The target is a transporter associated domain-containing protein from Rhodobacterales, possibly just one domain of it: MLVNFYTPREDDHELILATRLDILGALPRVGDEIHIDDFQGVVSVVRWRIKDEKRLVAVMVDERSLD

The starting design is a 94-residue minibinder: SSPESARRRAQIYLNKLDEQEETIQEVVKKLAKVLGEDPDKVDESKTSKQYIEYYQKAYKKASPEKRKEMIEILKEAAEKGNVDAKRILEALLQ

The predicted pose of the binder on its target:
């Protein structure tokens, strides 16, 4: 199952990380802190897209300074 | 920014994402076939920056025929609404 992390940007979204659930281990929840390389943020939406043979979880993360 | 405002913005972009016909992972599997790589191994975790850097290097080393195939794959994905494929394509054409 695919899990993609995105953040809103001025014109569009940015892909922060494209991964799989078996690599990640678990799905994040709304309110979780996410640290991926230099990116830091808080999960705002976890959206399941289950259509046809495609299964994707899109995780939207609101960028924050978490220091 | 309030949690409700952030969620509203996120839902707008997620609705746009739902209109995409191909995921970045599907696009990358097509590129792997052109480059003679195992398509099942390209599902490893990558950031947008890592994808751009990887395919810029592969593009510079590729034959003219393979470069053309890479561009066609990325153009088709971008026309189908994949923003990440569009970003990779723009980076290759610079």
């Amino acid at each position: 199952m695919l899990v993609n992390f995105y953040t809103p940007r001025e014109d569009d979204h940015e892909l922060i990380l494209a991964t799989r659930l078996d690599i990640l281990g678990a799905l994040p929840r709304v309110g979780d802190e996410i640290h991926i390389d230099d990116f830091q943020g808080v999960v705002s939406v976890v959206r399941w897209r289950i259509k046809d043979e495609k299964r994707l979880v899109a995780v939207m993360v609101d960028e924050r300074s978490l220091d | 920014s309030s949690p409700e405002s952030a969620r509203r913005r996120a839902q707008i972009y997620l609705n746009k994402l739902d209109e995409q016909e191909e995921t970045i992972q599907e696009v990358v599997k097509k590129l792997a076939k052109v480059l003679g790589e195992d398509p099942d191994k390209v599902d490893e975790s990558k950031t947008s920056k890592q994808y751009i850097e990887y395919y810029q290097k592969a593009y510079k080393k590729a034959s003219p025929e393979k470069r053309k195939e890479m561009i066609e794959i990325l153009k088709e994905a971008a026309e189908k609404g994949n923003v990440d494929a569009k970003r990779i394509l723009e980076a290759l054409l610079q």

The site lies mostly on target strands. The binder's first helix covers target Val45, Met60 and Arg47, while later helices and a loop meet the target stretch from Asp12 to Arg20. Below, residues belong to the binder unless marked as the target's.

Structures and binding outcomes alike are computed, not measured. Each design mutates the best so far, the incumbent, and only improvements carry forward.

## Design 1: positions 6 and 47

Do Ala6 to Leu and Thr47 to Met tighten the binder's hold? Seemingly not; the predicted grip stays similar. Leu6 rests against target Asp62 as alanine did. Residue 47 trades target Ile16 for target Ile36 and Asp37, while Arg9 loses its salt bridge to target Asp62, so gains and losses may cancel.

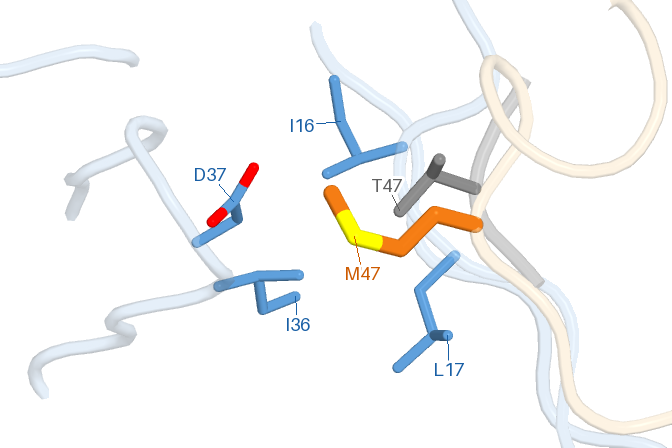
Thr47 to Met by target Ile16, Ile36 and Asp37, with the old side chain gray, the new orange and the target blue. Dashes in these pictures mark polar contacts in a single prediction; only those that persist from model to model count as bonds in the text.

## Design 2: positions 44 and 48

What happens to affinity with Glu44 to Tyr and Ser48 to Asp? Predicted affinity falls, and no reliable pose emerges. Ser48 sat against target Leu15, a greasy neighbor that may disfavor a charge, though either mutation could be responsible.

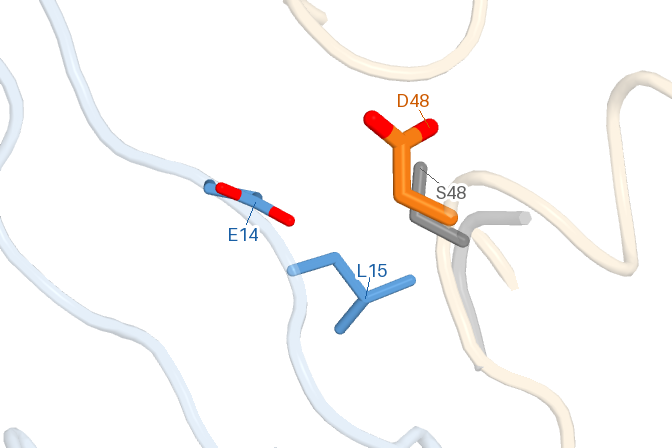
Ser48 to Asp by target Glu14 and Leu15.

## Design 3: positions 20, 46 and 87

Are Gln20 to Gly, Lys46 to Ala and Arg87 to Lys positive, negative or null for affinity? Null, the prediction suggests. Positions 20 and 87 lose hydrogen bonds, but Ala46 keeps its backbone bond to target Ala18, which needs no particular side chain.

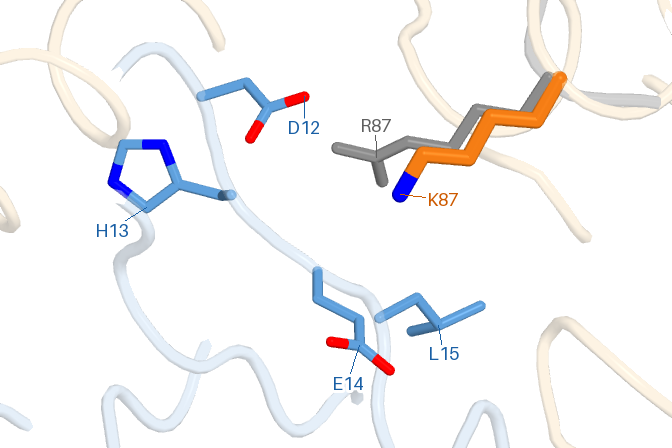
Arg87 to Lys by target Asp12, His13 and Glu14.

## Design 4: positions 6 and 7

How should binding compare after Ala6 to Tyr and Arg7 to Tyr? It is expected to match the incumbent's. Early in the first helix, residue 6 swaps target Asp62 for target Pro8, and Tyr7 finds no lasting partner.

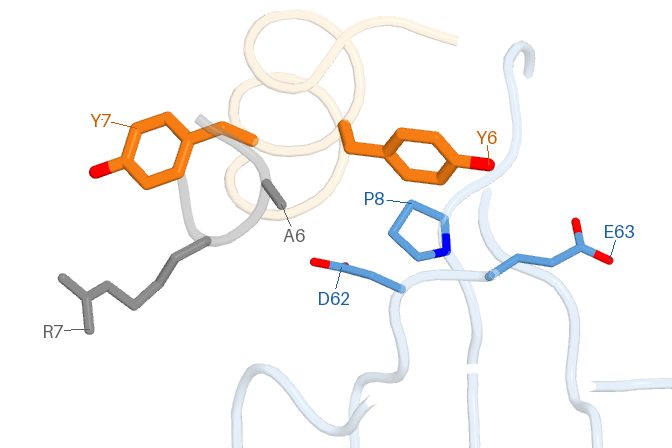
Ala6 to Tyr and Arg7 to Tyr by target Pro8 and Asp62, with the old binder overlaid on the new pose.

## Design 5: positions 9, 15 and 83

Does the binder hold tighter with Arg9 to Met, Asn15 to Arg and Val83 to Arg? Apparently not; its modelled grip is much the same. Arg83, in the fifth helix, gains a salt bridge to target Asp12, perhaps offsetting the links that positions 9 and 15 lose to target Asp62 and Arg47.

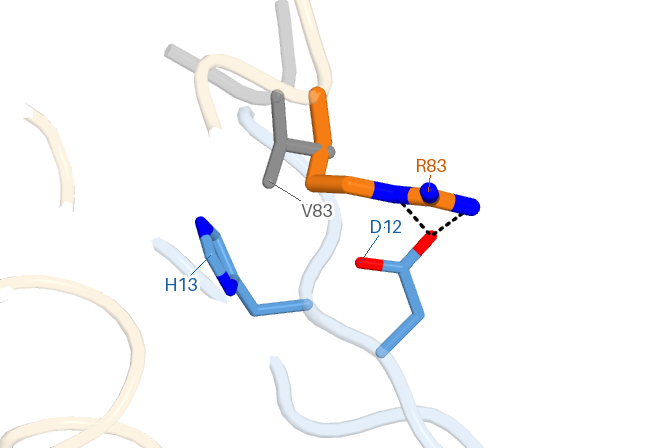
Val83 to Arg by target Asp12 and His13.

## Design 6: positions 7 and 14

Where does affinity go with Arg7 to Tyr and Leu14 to Tyr? Computed affinity holds steady. Tyr14 covers target Val45, Arg47 and Met60 as leucine did, suggesting room for a ring, while Tyr7 again stays unengaged.

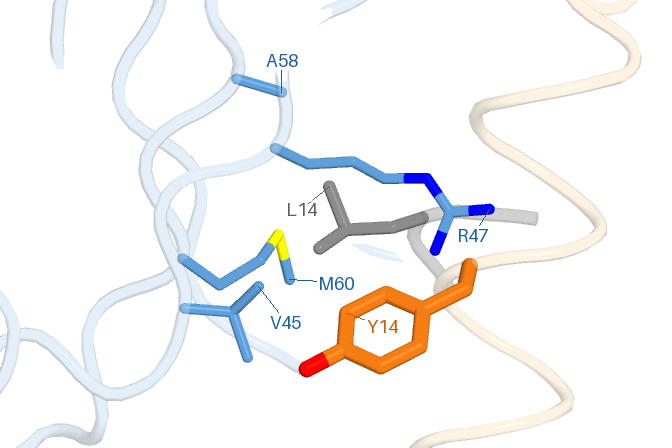
Leu14 to Tyr by target Val45, Arg47 and Met60.

## Design 7: positions 18, 44 and 87

How do Asp18 to Tyr, Glu44 to Asp and Arg87 to Asn rate for affinity? Negative, by prediction. The pose is uncertain, but tyrosine cannot reproduce Asp18's salt bridge to target Arg47, and asparagine may be too short to reach the target His13 backbone as Arg87 did.

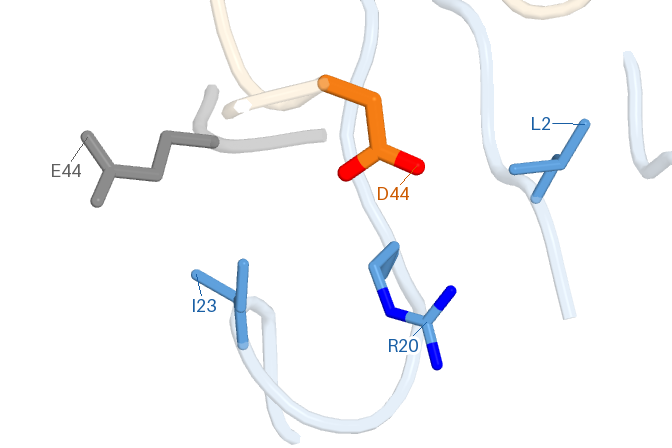
Glu44 to Asp by target Arg20 and Ile23.

## Design 8: positions 11, 13 and 46

What is expected from Gln11 to Tyr, Tyr13 to Arg and Lys46 to Met? Predicted binding improves, making this the incumbent. Tyr11 packs against target Val45, which glutamine only grazed. Arg13 keeps tyrosine's hydrogen bond to the target Arg9 backbone and adds bonds to the backbone of target Glu10 and Asp12, an acidic stretch that may welcome its charge. Met46 preserves the backbone pairing with target Ala18. No mutation can be credited alone.

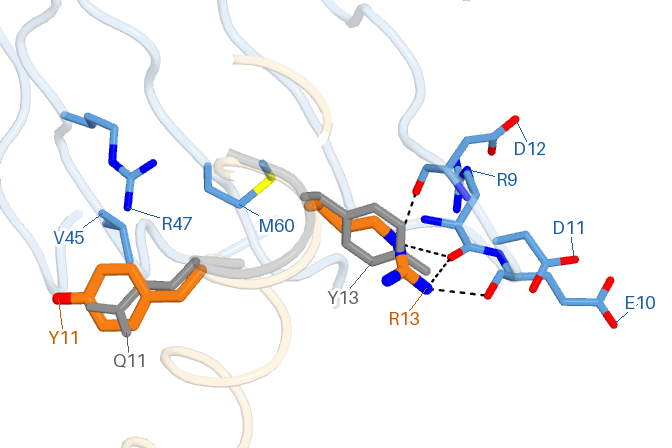
Tyr13 to Arg and Gln11 to Tyr by target Glu10, Asp12 and Val45.

## Design 9: positions 24, 45 and 51

Do Ile24 to Tyr, Ser45 to Tyr and Tyr51 to Trp strengthen the grip? Seemingly not; it is predicted to loosen. Loop residue 45 exchanges a hydrogen bond with target Thr19 for packing against target Leu17 and Ile23, while residue 51 largely leaves target Leu15 and Ala18. Three larger side chains may crowd this patch.

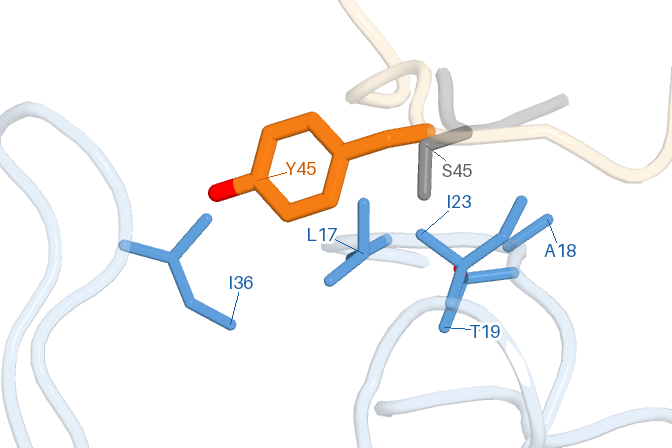
Ser45 to Tyr by target Leu17, Thr19 and Ile23.

## Design 10: positions 11, 48 and 87

How does affinity respond to Tyr11 to Phe, Ser48 to Thr and Arg87 to Gln? Modelled affinity drops, with no trustworthy pose to explain why. One possible cost is Arg87's salt bridge to target Asp12, which neutral glutamine cannot form.

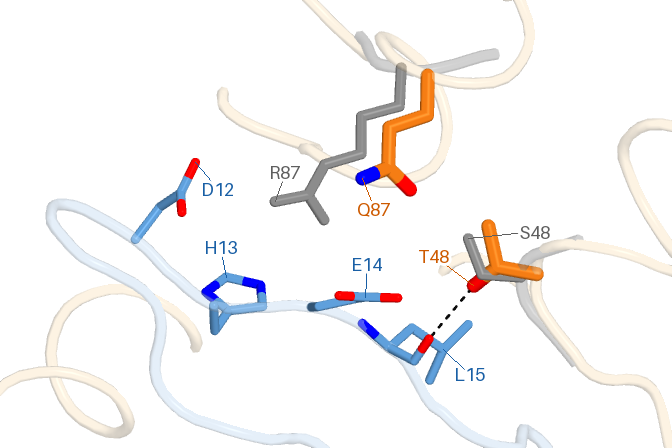
Arg87 to Gln and Ser48 to Thr by target Asp12 and Leu15.

## Design 11: positions 3 and 13

Are Pro3 to Ala and Arg13 to Gln a gain, a loss or neither for affinity? A large predicted gain, and both join the incumbent. Gln13 gives up arginine's bonds to target Arg9 and Glu10, keeps the one to target Asp12, and hydrogen-bonds to both backbone and side chain of target His13. Its shorter amide, able to donate and accept, plausibly fits better. Position 3 has no stable contact either way, but removing proline might help the helix.

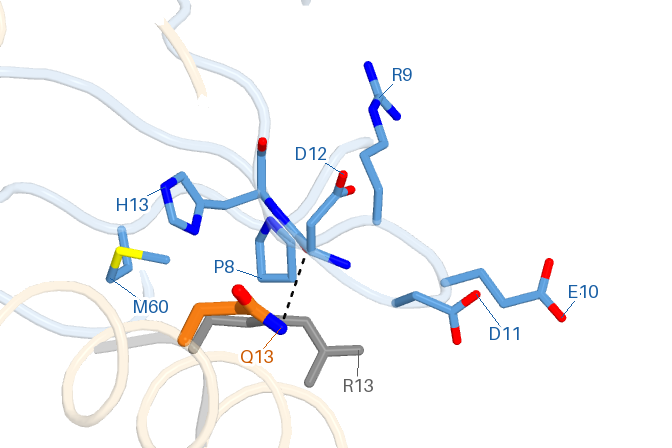
Arg13 to Gln by target Pro8, Asp12 and His13.

## Design 12: positions 6, 7 and 51

How should binding fare with Ala6 to Ile, Arg7 to Trp and Tyr51 to Arg? It is expected to be far weaker. Ile6 still meets target Asp62 and Trp7 gains packing on target Ser44 and Val45, but Arg51 only brushes target Leu15 and Ala18. That nonpolar patch probably prefers tyrosine's ring to a charge.

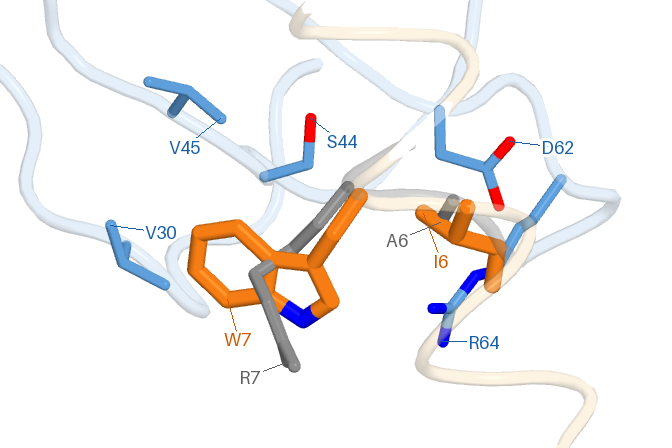
Arg7 to Trp and Ala6 to Ile by target Ser44, Val45 and Asp62.

## Design 13: positions 10, 18 and 83

Is the hold firmer with Ala10 to Leu, Asp18 to Leu and Val83 to Met? Apparently not; the computed grip loosens greatly. All three keep their neighbors, but Leu18 forfeits salt bridges to target Arg47 and Arg49. Bulkier Leu10, against target Val45 and Met60, may also nudge the helix, since Ala6 and Arg9 lose target Asp62.

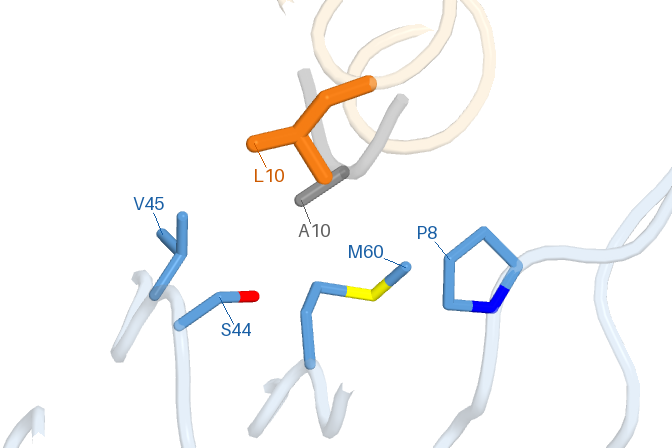
Ala10 to Leu by target Val45 and Met60.

## Design 14: positions 7 and 78

What do Arg7 to Ile and Ala78 to Tyr do to affinity? Predicted affinity rises, and this becomes the incumbent. Their own contacts don't explain it: residue 7 still only skims the target, and residue 78, in the fourth helix, has no steady partner there. Elsewhere, the backbones of Leu14 and Ser48 gain hydrogen bonds to target Arg47 and Ile16, respectively.

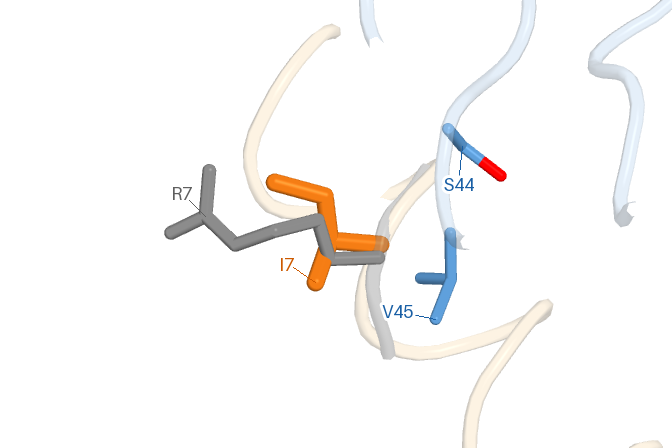
Arg7 to Ile by target Ser44 and Val45.

## Design 15: positions 16 and 17

Are Lys16 to Gln and Leu17 to Phe positive, negative or null for binding? Strongly negative in the prediction. Residue 16 loses its hydrogen bond to the target Asp11 backbone, and residue 17 leaves target Tyr6 and His13. A rigid ring may not fit where leucine did.

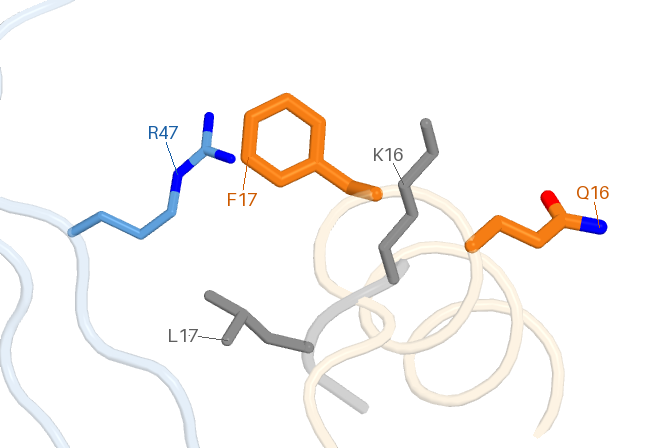
Leu17 to Phe and Lys16 to Gln with target Arg47, the old binder overlaid on the new pose.

## Design 16: positions 9, 18 and 20

What is the outlook for Arg9 to Asn, Asp18 to Leu and Gln20 to His? Modelled binding is far below the incumbent's. Salt bridges vanish from position 9 to target Asp62 and from position 18 to target Arg47 and Arg49, while His20 finds no partner. Leu18's added packing on target Leu56 seems a poor substitute for paired charges.

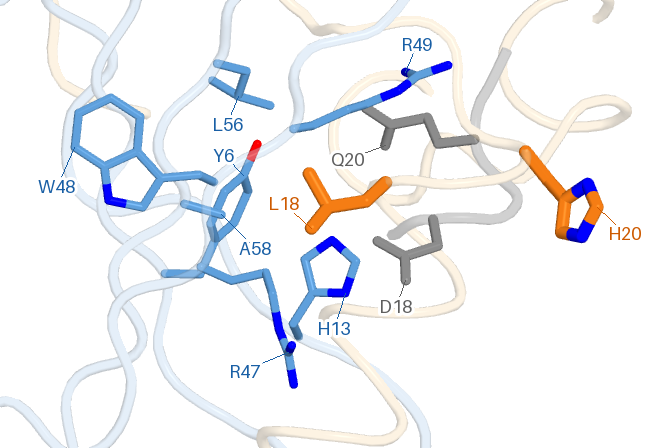
Asp18 to Leu and Gln20 to His by target Arg47, Arg49 and Leu56.

## Design 17: positions 13, 24 and 25

Do Gln13 to Thr, Ile24 to Arg and Gln25 to Val give a tighter hold? Seemingly not; the predicted grip is much looser. Thr13 loses glutamine's hydrogen bonds, probably for lack of reach. In the second helix, residue 24 stops packing against target Leu15, and residue 25 lets go of target Leu2 and Asn4.

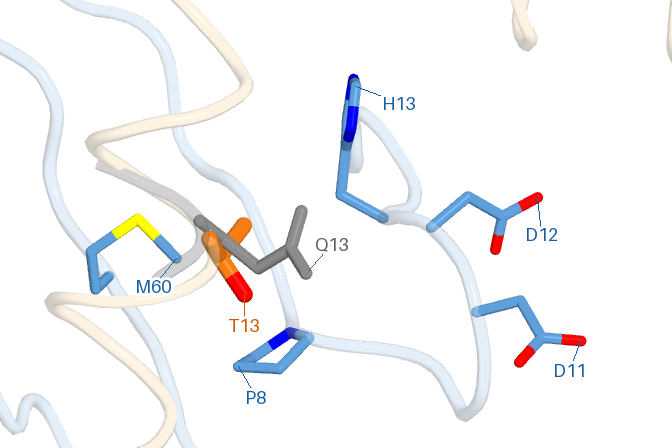
Gln13 to Thr by target Asp12 and His13.

## Design 18: positions 17, 44 and 83

What becomes of affinity with Leu17 to Met, Glu44 to Leu and Val83 to Ile? Computed affinity falls sharply, and the contacts say little about why. Met17 and Ile83 keep their partners and add target Met60 and Asp12, respectively, while residue 44 stays peripheral. Backbone hydrogen bonds from Leu14 and Asp43 to the target do disappear.

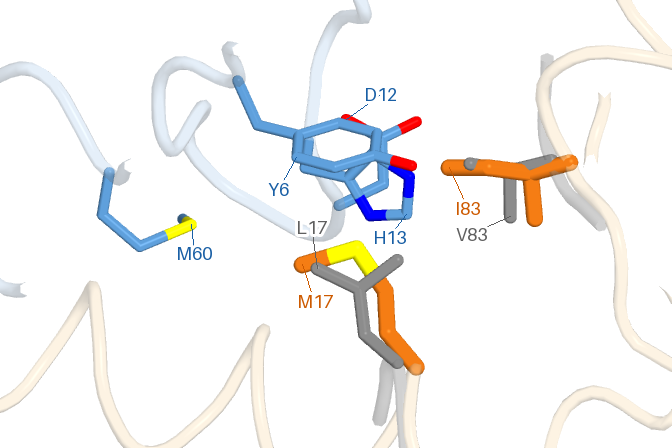
Leu17 to Met and Val83 to Ile by target Tyr6, Asp12, His13 and Met60.

## Design 19: positions 18, 44 and 87

How should Asp18 to Ser, Glu44 to Ser and Arg87 to Lys compare with the incumbent? Binding is expected to weaken. Ser44 gains a hydrogen bond to target Arg20, but residue 18 loses its salt bridges to target Arg47 and Arg49, and residue 87 its bridge to target Asp12. Those losses probably outweigh the gain.

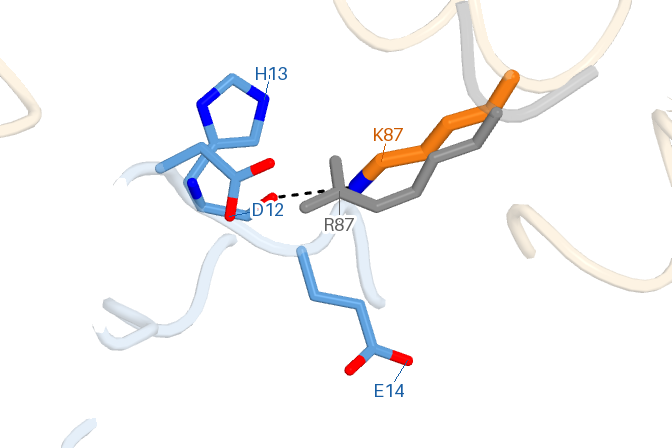
Arg87 to Lys by target Asp12, His13 and Glu14.

## What this target wants

The best is design 14, predicted to bind far better than the start, with a confidently modelled interface. It carries Pro3 to Ala, Arg7 to Ile, Gln11 to Tyr, Tyr13 to Gln, Lys46 to Met and Ala78 to Tyr.

Its sequence is: SSAESAIRRAYIQLNKLDEQEETIQEVVKKLAKVLGEDPDKVDESMTSKQYIEYYQKAYKKASPEKRKEMIEILKEAYEKGNVDAKRILEALLQ

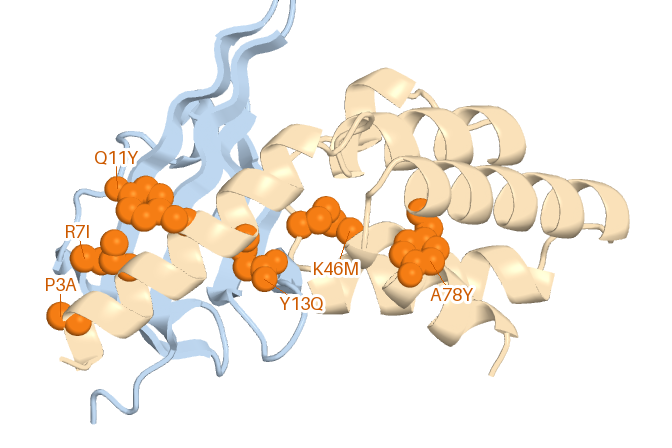
The final complex, target pale blue and binder pale orange, with side chains changed from the start as orange spheres.

Mutations came in groups, so individual preferences are inferences. The predictions favor a first helix with glutamine at 13, hydrogen-bonding to target Asp12 and His13, and aspartate at 18, facing target Arg47 and Arg49. Around them, they favor small Ala10 and a large hydrophobic residue at 14 over target Val45 and Met60, with Leu17 against target Tyr6 and His13.

Beyond that helix, they favor Ile24 and Tyr51 covering target Leu15, backbone pairing from positions 46 and 48, and Arg87 near target Asp12. They argue against removing the charge at 18, replacing Leu17 or placing charges against target Leu15. Every design that tries one of these is predicted to bind worse.